Antibody substitutions at an interface with a HigA antidote protein

The target was an addiction module antidote protein of the HigA family: MSKSSTTTNGPVNRLPPVHPGEVLREELKERGLTASALSRALDVPVTRVTDVLNGRRGVTADTALRLARFFGGSPQFWLNLQQSHDLKVAEAKAGDVIRKRVRPAA

The starting antibody Fv, numbered sequentially along its heavy (H:) and light (L:) chains, was: VH: QVQLVQSGAEVKKPGSSVKVSCKASGYSIIFSIANWVRQAPGQGLEWMGRVLPLMELTDYAEKFKKRVTITADKSTSTAYMELSSLRSEDTAVYYCARQGVLEKYFSYWGQGTLVTVSS VL: EIVLTQSPDFQSVTPKEKVTITCSANSAVEAIYWYQQKPDQSPKLWVHGTSNLASGVPSRFSGSGSGTDFTLTINSLEAEDAATYYCHHMDDSLSTFGGGTKVEIK

The two are predicted to dock like this:
């Protein structure tokens, strides 16, 4: 999928940061899976799963590989979610300061 | 209960634009991928494009890339497809379809919206 | 870009006889999805992941195949099976349908 922001003429419609754990929580709800069942399927401690679900832990490369193996698809999907979340959080916290203090290279 | 309800039929003149809406209920639209598929009278299904609102990403079929814009509005749980520079061959039923973010198929479809392009 | 070619475009088949619909991809794909569409209705997911019947699909239907060649089979055609069947594939950026196979009762 590619970014489409270059051609829009309407108001910018920006979503707040969404932690990958929210996406995972929706997926578990839809499939009727518990965090405990998922942790067994992924072969990880349940706290690793619950920390991701509650937004206390990000999705690492190892977790992305396990999620993609179990659910299918690409581990890159989960890593892209993490990157998108982290960029939005960082932009909200420090974006104005960065633009003020860091100049573009020539 | 997942449901997709589309806006009503439209009659358009060549050269104009149409914007079809697709209201999702039973889930938040940002946690899925909204796809648009059309079907000209007596013809097959033709994928036009999709939006993943969660990541602000879109994909468009090459045929429509210059004329289609697909968007979503979180606050109303509604996806939109806008097709510009309409021609008579754009006369079709336009469907929205839900794809889960980890799915490679369309599990739920809207009822379809007939767009007729004629002089 | 994946191109899906369905064959035949049209079949008129005596009740209780076997129907075979083919879908050929121009390069290997992991799976094919099948949809049934009756006149004036939205398509319905019929087979997912090449061979898994969607909920409510009669056991007389089966899907099979791998690589570039896939089939949908109705082992004993019933009147209610008269419809158009579409194969479908998507990757991370693009989605495509076959041209459809219309099945009628002779």
């Amino acid at each position: 999928m590619s970014k489409s922001s270059t051609t829009t003429n309407g108001p910018v419609n920006r979503l707040p940061p969404v932690h990958p754990g929210e996406v995972l929580r929706e997926e578990l709800k839809e499939r009727g899976l518990t965090a405990s069942a998922l942790s067994r399927a992924l072969d990880v401690p349940v706290t690793r799963v619950t920390d991701v679900l509650n937004g206390r832990r990000g999705v690492t490369a190892d977790t992305a590989l396990r999620l993609a193996r179990f659910f299918g698809g690409s581990p890159q999907f989960w890593l892209n979610l993490q990157q998108s979340h982290d960029l939005k959080v960082a932009e909200a916290k420090a974006g104005d300061v960065i633009r003020k203090r860091v100049r573009p290279a020539a | 209960q997942v449901q997709l309800v589309q806006s009503g039929a439209e009659v358009k003149k060549p050269g104009s634009s149409v914007k079809v809406s697709c209201k999702a209920s039973g889930y938040s639209i940002i946690f899925s991928i909204a796809n648009w598929v059309r079907q000209a009278p007596g013809q097959g299904l033709e994928w036009m494009g999709r939006v993943l609102p969660l990541m602000e990403l879109t994909d468009y079929a090459e045929k429509f890339k210059k004329r289609v814009t697909i968007t979503a509005d979180k606050s109303t749980s509604t996806a939109y497809m806008e097709l510009s520079s309409l021609r008579s061959e754009d006369t079709a039923v336009y469907y929205c379809a839900r794809q889960g973010v980890l799915e490679k198929y369309f599990s739920y479809w809207g009822q379809g919206t007939l767009v007729t392009v004629s002089s | 870009e994946i191109v899906l070619t369905q064959s035949p475009d049209f079949q008129s088949v005596t009740p209780k006889e076997k129907v075979t619909i083919t879908c050929s991809a121009n390069s290997a794909v992991e799976a094919i999805y099948w949809y049934q569409q009756k006149p004036d209705q939205s398509p319905k997911l019929w087979v997912h992941g090449t061979s898994n019947l969607a909920s409510g699909v009669p056991s007389r239907f089966s899907g099979s195949g791998s690589g570039t060649d896939f089939t949908l089979t109705i082992n004993s055609l019933e009147a209610e099976d008269a419809a158009t069947y579409y194969c479908h594939h998507m990757d991370d950026s693009l989605s495509t349908f076959g041209g459809g196979t219309k099945v009628e009762i002779k």

All structures and changes in binding came from a computational model judging predicted interfaces, not from measurement.

Trial 1, H:V101D + L:S93G, gave a far poorer predicted binder than the starting design. H:Val101 in CDR-H3 had rested against target Phe77, while L:Ser93 in CDR-L3 had no consistent contact. The variant could not be placed reliably on the target. Burying aspartate against an aromatic ring would strip water from its charge with little compensation, a likely cause, though neither substitution was tested alone.

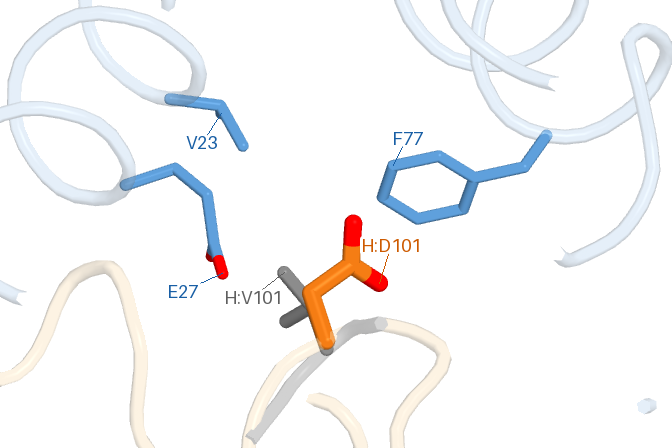
H:V101D, overlaid on the earlier pose near target Val23, Glu27 and Phe77, with the old side chain gray, the new one orange and target residues blue. The close-ups each come from a single predicted structure, whose polar contacts are dashed; only those that persist from model to model count as bonds in the text.

Trial 2 combined H:F31L + H:R98L and was also a much poorer predicted binder. H:Phe31 in CDR-H1 had lain across target Glu22, Val23 and Glu26, and H:Arg98 in CDR-H3 had formed a salt bridge with target Glu30. No dependable pose emerged. Leucine covers less surface than phenylalanine and lacks arginine's charge, so either loss could have mattered.

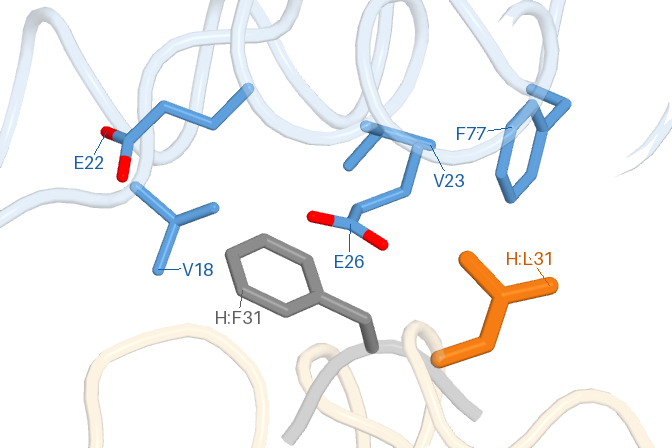
H:F31L beside target Val18, Glu22, Val23, Glu26 and Phe77.

With H:L57N + H:L102R, trial 3 produced a far poorer predicted binder. H:Leu57 in CDR-H2 had no regular partner, but H:Leu102 in CDR-H3 had nestled among target Glu27, Phe71, Phe77 and Trp78. The new arrangement was uncertain. This largely aromatic pocket probably accommodated a long, charged arginine badly, despite the nearby glutamate.

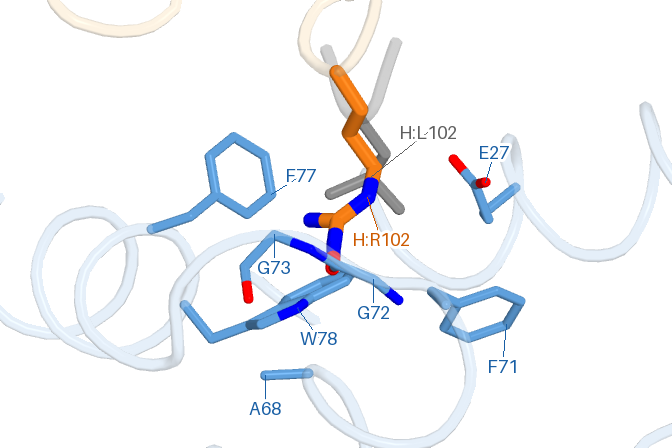
H:L102R among target Glu27, Phe71, Phe77 and Trp78.

In trial 4, H:M55S + H:D59V made a much poorer predicted binder, leaving the starting design as the running best. Of these CDR-H2 residues, only H:Met55 had engaged the target consistently, at Asn80 and Leu81. Small, polar serine may have left that helical surface uncovered, although the variant's pose was too doubtful to confirm this.

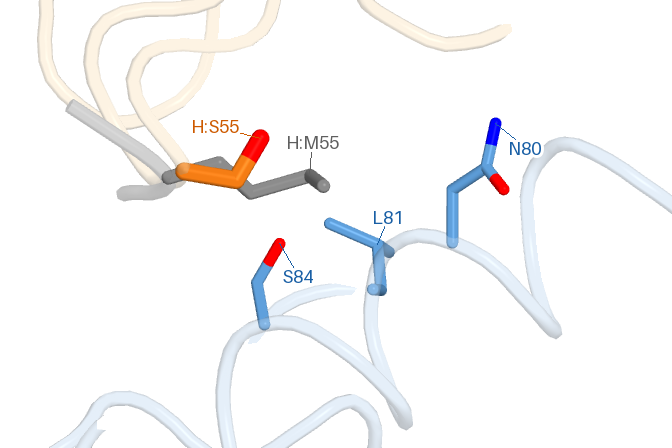
H:M55S near target Asn80, Leu81 and Ser84.

Trial 5 introduced H:L52R + L:M90N, yielding a better predicted binder that became the running best. Neither position, in CDR-H2 and CDR-L3 respectively, held a stable target contact before or after. The antibody shifted on the target, and H:Met55 lost its contact with target Asn80. The contacts did not explain the gain.

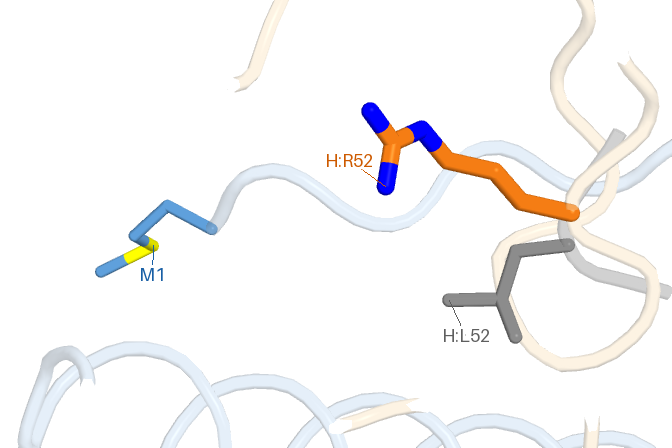
H:L52R shown with target Met1.

Trial 6, H:E56T + H:R98H, was a far poorer predicted binder than the new running best. H:Glu56 in CDR-H2 had made a hydrogen bond to the backbone of target Leu15 and a salt bridge with target Lys88, while H:Arg98 had paired with target Glu30. The variant had no trustworthy placement. Threonine is neutral and histidine mostly so, and both are shorter than the residues they replaced, so both bridges were probably forfeited.

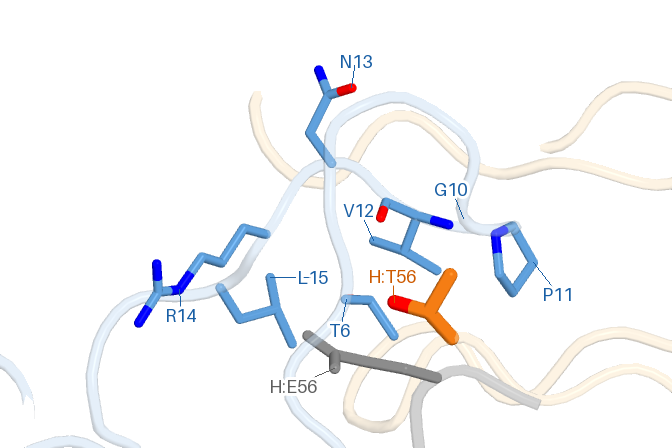
H:E56T, overlaid on the earlier pose near target Val12, Asn13, Arg14 and Leu15.

H:A34T + H:T58I, in trial 7, gave a comparable predicted binder and was not kept. Position H:34 in CDR-H1 had no lasting target contact with either side chain. In CDR-H2, H:Thr58 had leaned on target Pro11, whereas H:Ile58 formed a hydrogen bond with target Thr6 through their backbones. Framework H:Lys74 also lost contact with target Leu15, so gains and losses may have cancelled.

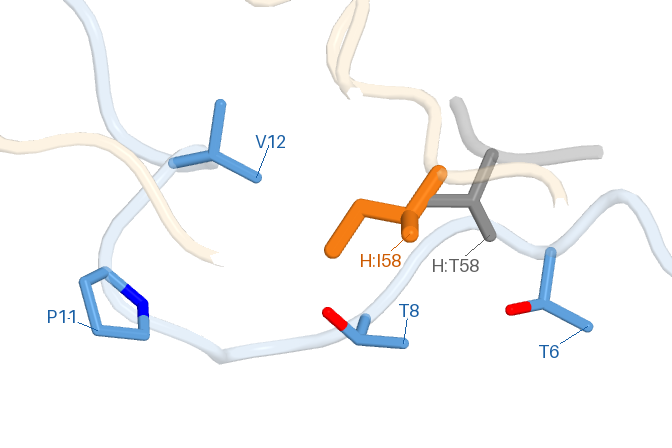
H:T58I alongside target Thr6, Thr8, Pro11 and Val12.

Trial 8 tested H:I30L + H:M55L, and the result was a poorer predicted binder. In CDR-H1, H:Leu30 sat against target Leu15, which the isoleucine had only grazed. However, H:Leu55 merely brushed target Leu81, where methionine had covered both Phe77 and Leu81, and H:Lys74 again parted from target Leu15. The lost packing plausibly outweighed the gain, but neither substitution could be blamed alone.

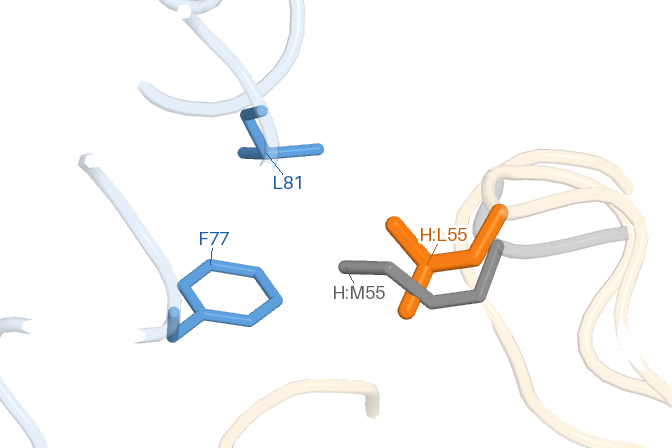
H:M55L next to target Phe77 and Leu81.

From H:F31N + H:L102H, trial 9 obtained a far poorer predicted binder. Polar side chains replaced both the ring lying on target Glu22, Val23 and Glu26 and the leucine in the target's aromatic pocket. The new contacts could not be established, but the result fitted the idea that these sites favored nonpolar groups, which shed water easily on burial.

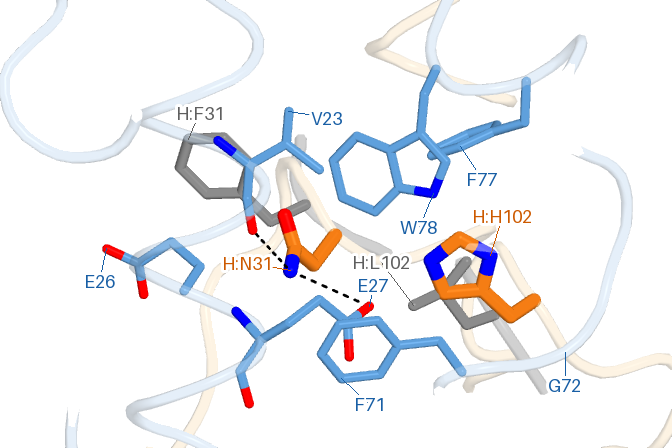
H:F31N + H:L102H with target Val23, Glu26, Glu27, Phe71, Phe77 and Trp78.

Trial 10, H:L54V + H:M55L, was a better predicted binder, and both substitutions were carried forward. In CDR-H2, the smaller H:Val54 retained leucine's contacts with target Val18, Val23 and Leu81. H:Leu55 settled against target Asn80 and Leu81, whereas methionine had met Phe77 and Leu81. Since H:M55L had also appeared in trial 8, the accompanying substitution evidently mattered. A smaller neighbor may have given the branched leucine room to fit.

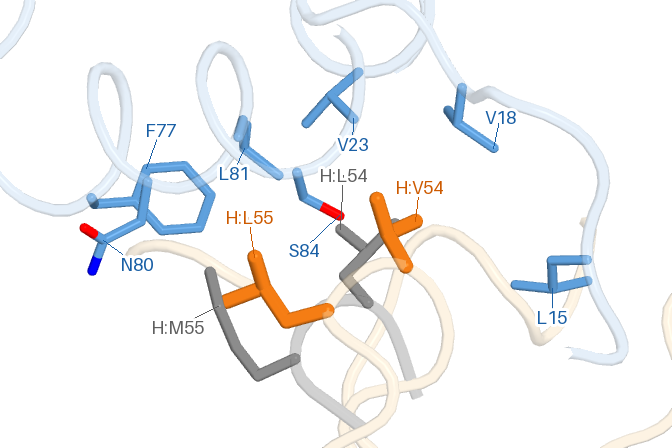
H:L54V + H:M55L beside target Val18, Val23, Phe77, Asn80 and Leu81.

In trial 11, H:E56T + H:T58Y led to a poorer predicted binder. H:Thr56 only skimmed target Lys88, giving up glutamate's salt bridge and its hydrogen bond to the target Leu15 backbone. H:Tyr58 extended threonine's faint contacts with target Ser5 and Thr7 to Gly10 and Pro11. Elsewhere, H:Leu55 gained contact with target Phe77, and L:Leu94 with target Lys3. These additions apparently could not replace the polar bonds of H:Glu56, a reading consistent with trial 6.

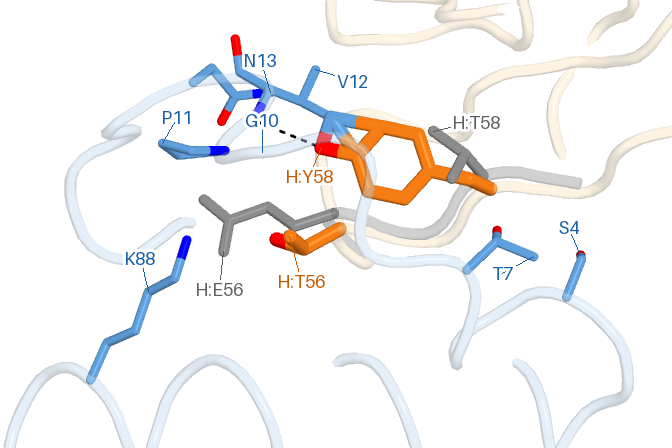
H:E56T + H:T58Y near target Thr7, Gly10, Pro11 and Lys88.

Trial 12 paired H:F31S + H:L102P and gave a much poorer predicted binder. No reliable complex was obtained. Serine offers little to cover the target's Glu22, Val23 and Glu26, while proline constrains the backbone and lacks leucine's reach into the aromatic pocket. Together with trials 2, 3 and 9, this suggested that size and shape mattered as well as hydrophobicity, though neither position was ever changed alone.

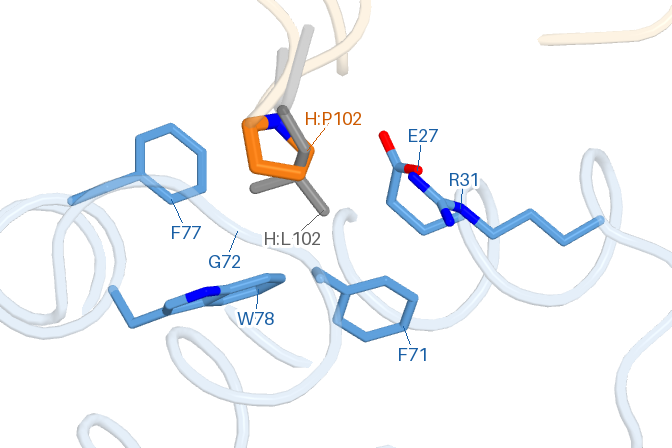
H:L102P among target Glu27, Arg31, Phe71, Phe77 and Trp78.

With H:R52M + H:L57I, trial 13 produced a better predicted binder, which became the running best. Neither CDR-H2 position had been in regular contact with the target. Now H:Met52 lay against target Phe77, and H:Ile57 lightly met target Thr7. H:Leu55 also reached target Phe77, while H:Val54 released target Val18 and Val23. Flexible, nonpolar methionine suits an aromatic surface, so fuller burial of that ring was a plausible reason, although the isoleucine may have contributed.

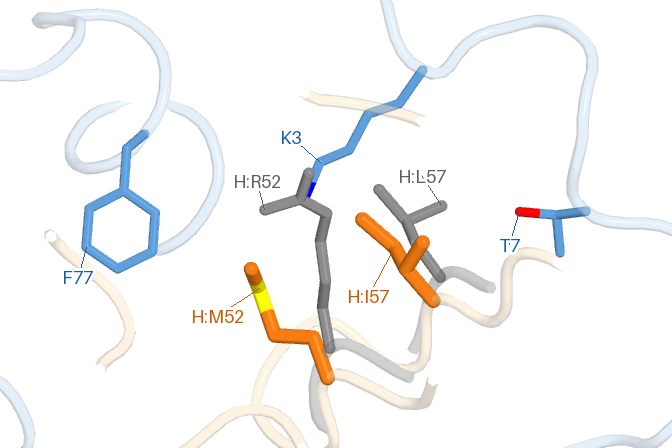
H:R52M + H:L57I with target Lys3, Thr7 and Phe77.

Trial 14, H:L55E + L:D91N, was a far poorer predicted binder. H:Leu55 had spanned target Phe77, Asn80 and Leu81, but glutamate kept only Phe77. Position L:91 in CDR-L3 had no persistent contact in either form. The pose moved, with H:Val54 regaining target Val18 and H:Glu56 losing target Val12. As with serine in trial 4, a polar side chain at H:55 seemed ill suited to this mostly hydrophobic patch.

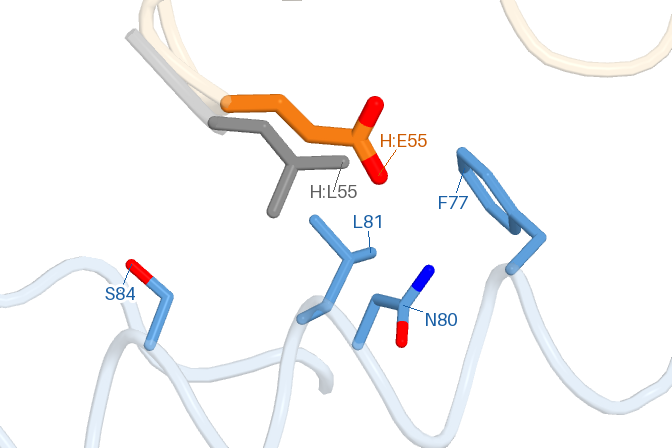
H:L55E beside target Phe77, Asn80, Leu81 and Ser84.

In trial 15, H:T58I + L:L94T made neither a clearly better nor a poorer predicted binder, and the running best stood. H:Thr58 had glancing contacts with target Thr7, Asn9, Gly10 and Val12, and isoleucine had equally light ones with target Ser5 and Asn9. Position L:94 in CDR-L3 had no firm partner before or after. As in trial 7, H:58 appeared to tolerate either side chain.

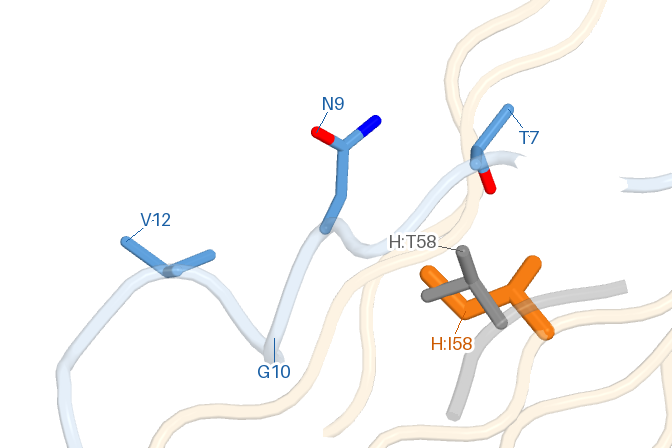
H:T58I near target Thr7, Asn9, Gly10 and Val12.

The overall best was the design from trial 13, a far better predicted binder than the start, with a confidently modelled interface. It carried H:L52M + H:L54V + H:M55L + H:L57I + L:M90N: VH: QVQLVQSGAEVKKPGSSVKVSCKASGYSIIFSIANWVRQAPGQGLEWMGRVMPVLEITDYAEKFKKRVTITADKSTSTAYMELSSLRSEDTAVYYCARQGVLEKYFSYWGQGTLVTVSS VL: EIVLTQSPDFQSVTPKEKVTITCSANSAVEAIYWYQQKPDQSPKLWVHGTSNLASGVPSRFSGSGSGTDFTLTINSLEAEDAATYYCHHNDDSLSTFGGGTKVEIK

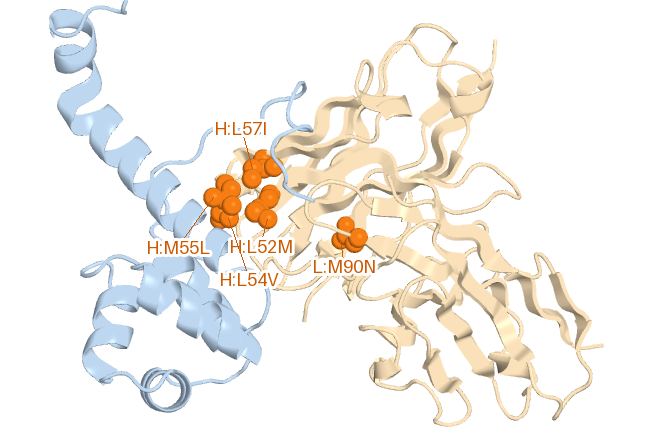
The whole final complex, with the target pale blue, the binder pale orange and side chains that differ from the start as orange spheres.

The predictions favored a hydrophobic center built by the heavy chain. H:Met52, H:Leu55, H:Val101 and H:Leu102 surrounded target Phe77, with H:Leu102 also reaching target Phe71 and Trp78. Compact H:Val54 joined H:Leu55 on target Leu81, aromatic H:Phe31 covered target Glu22, Val23 and Glu26, and H:Ile30 met target Leu15.

Around this center, they favored complementary charges: arginine at H:98 for target Glu30, and glutamate at H:56, which in the final model bridged target Arg14 and Lys88 while bonding to the Leu15 backbone. Position H:58 accepted threonine or isoleucine. Judging from these paired substitutions, the changes to avoid were charged or polar residues at H:55, H:101 and H:102, proline at H:102, smaller replacements for H:Phe31, and loss of the charge at H:56 or H:98.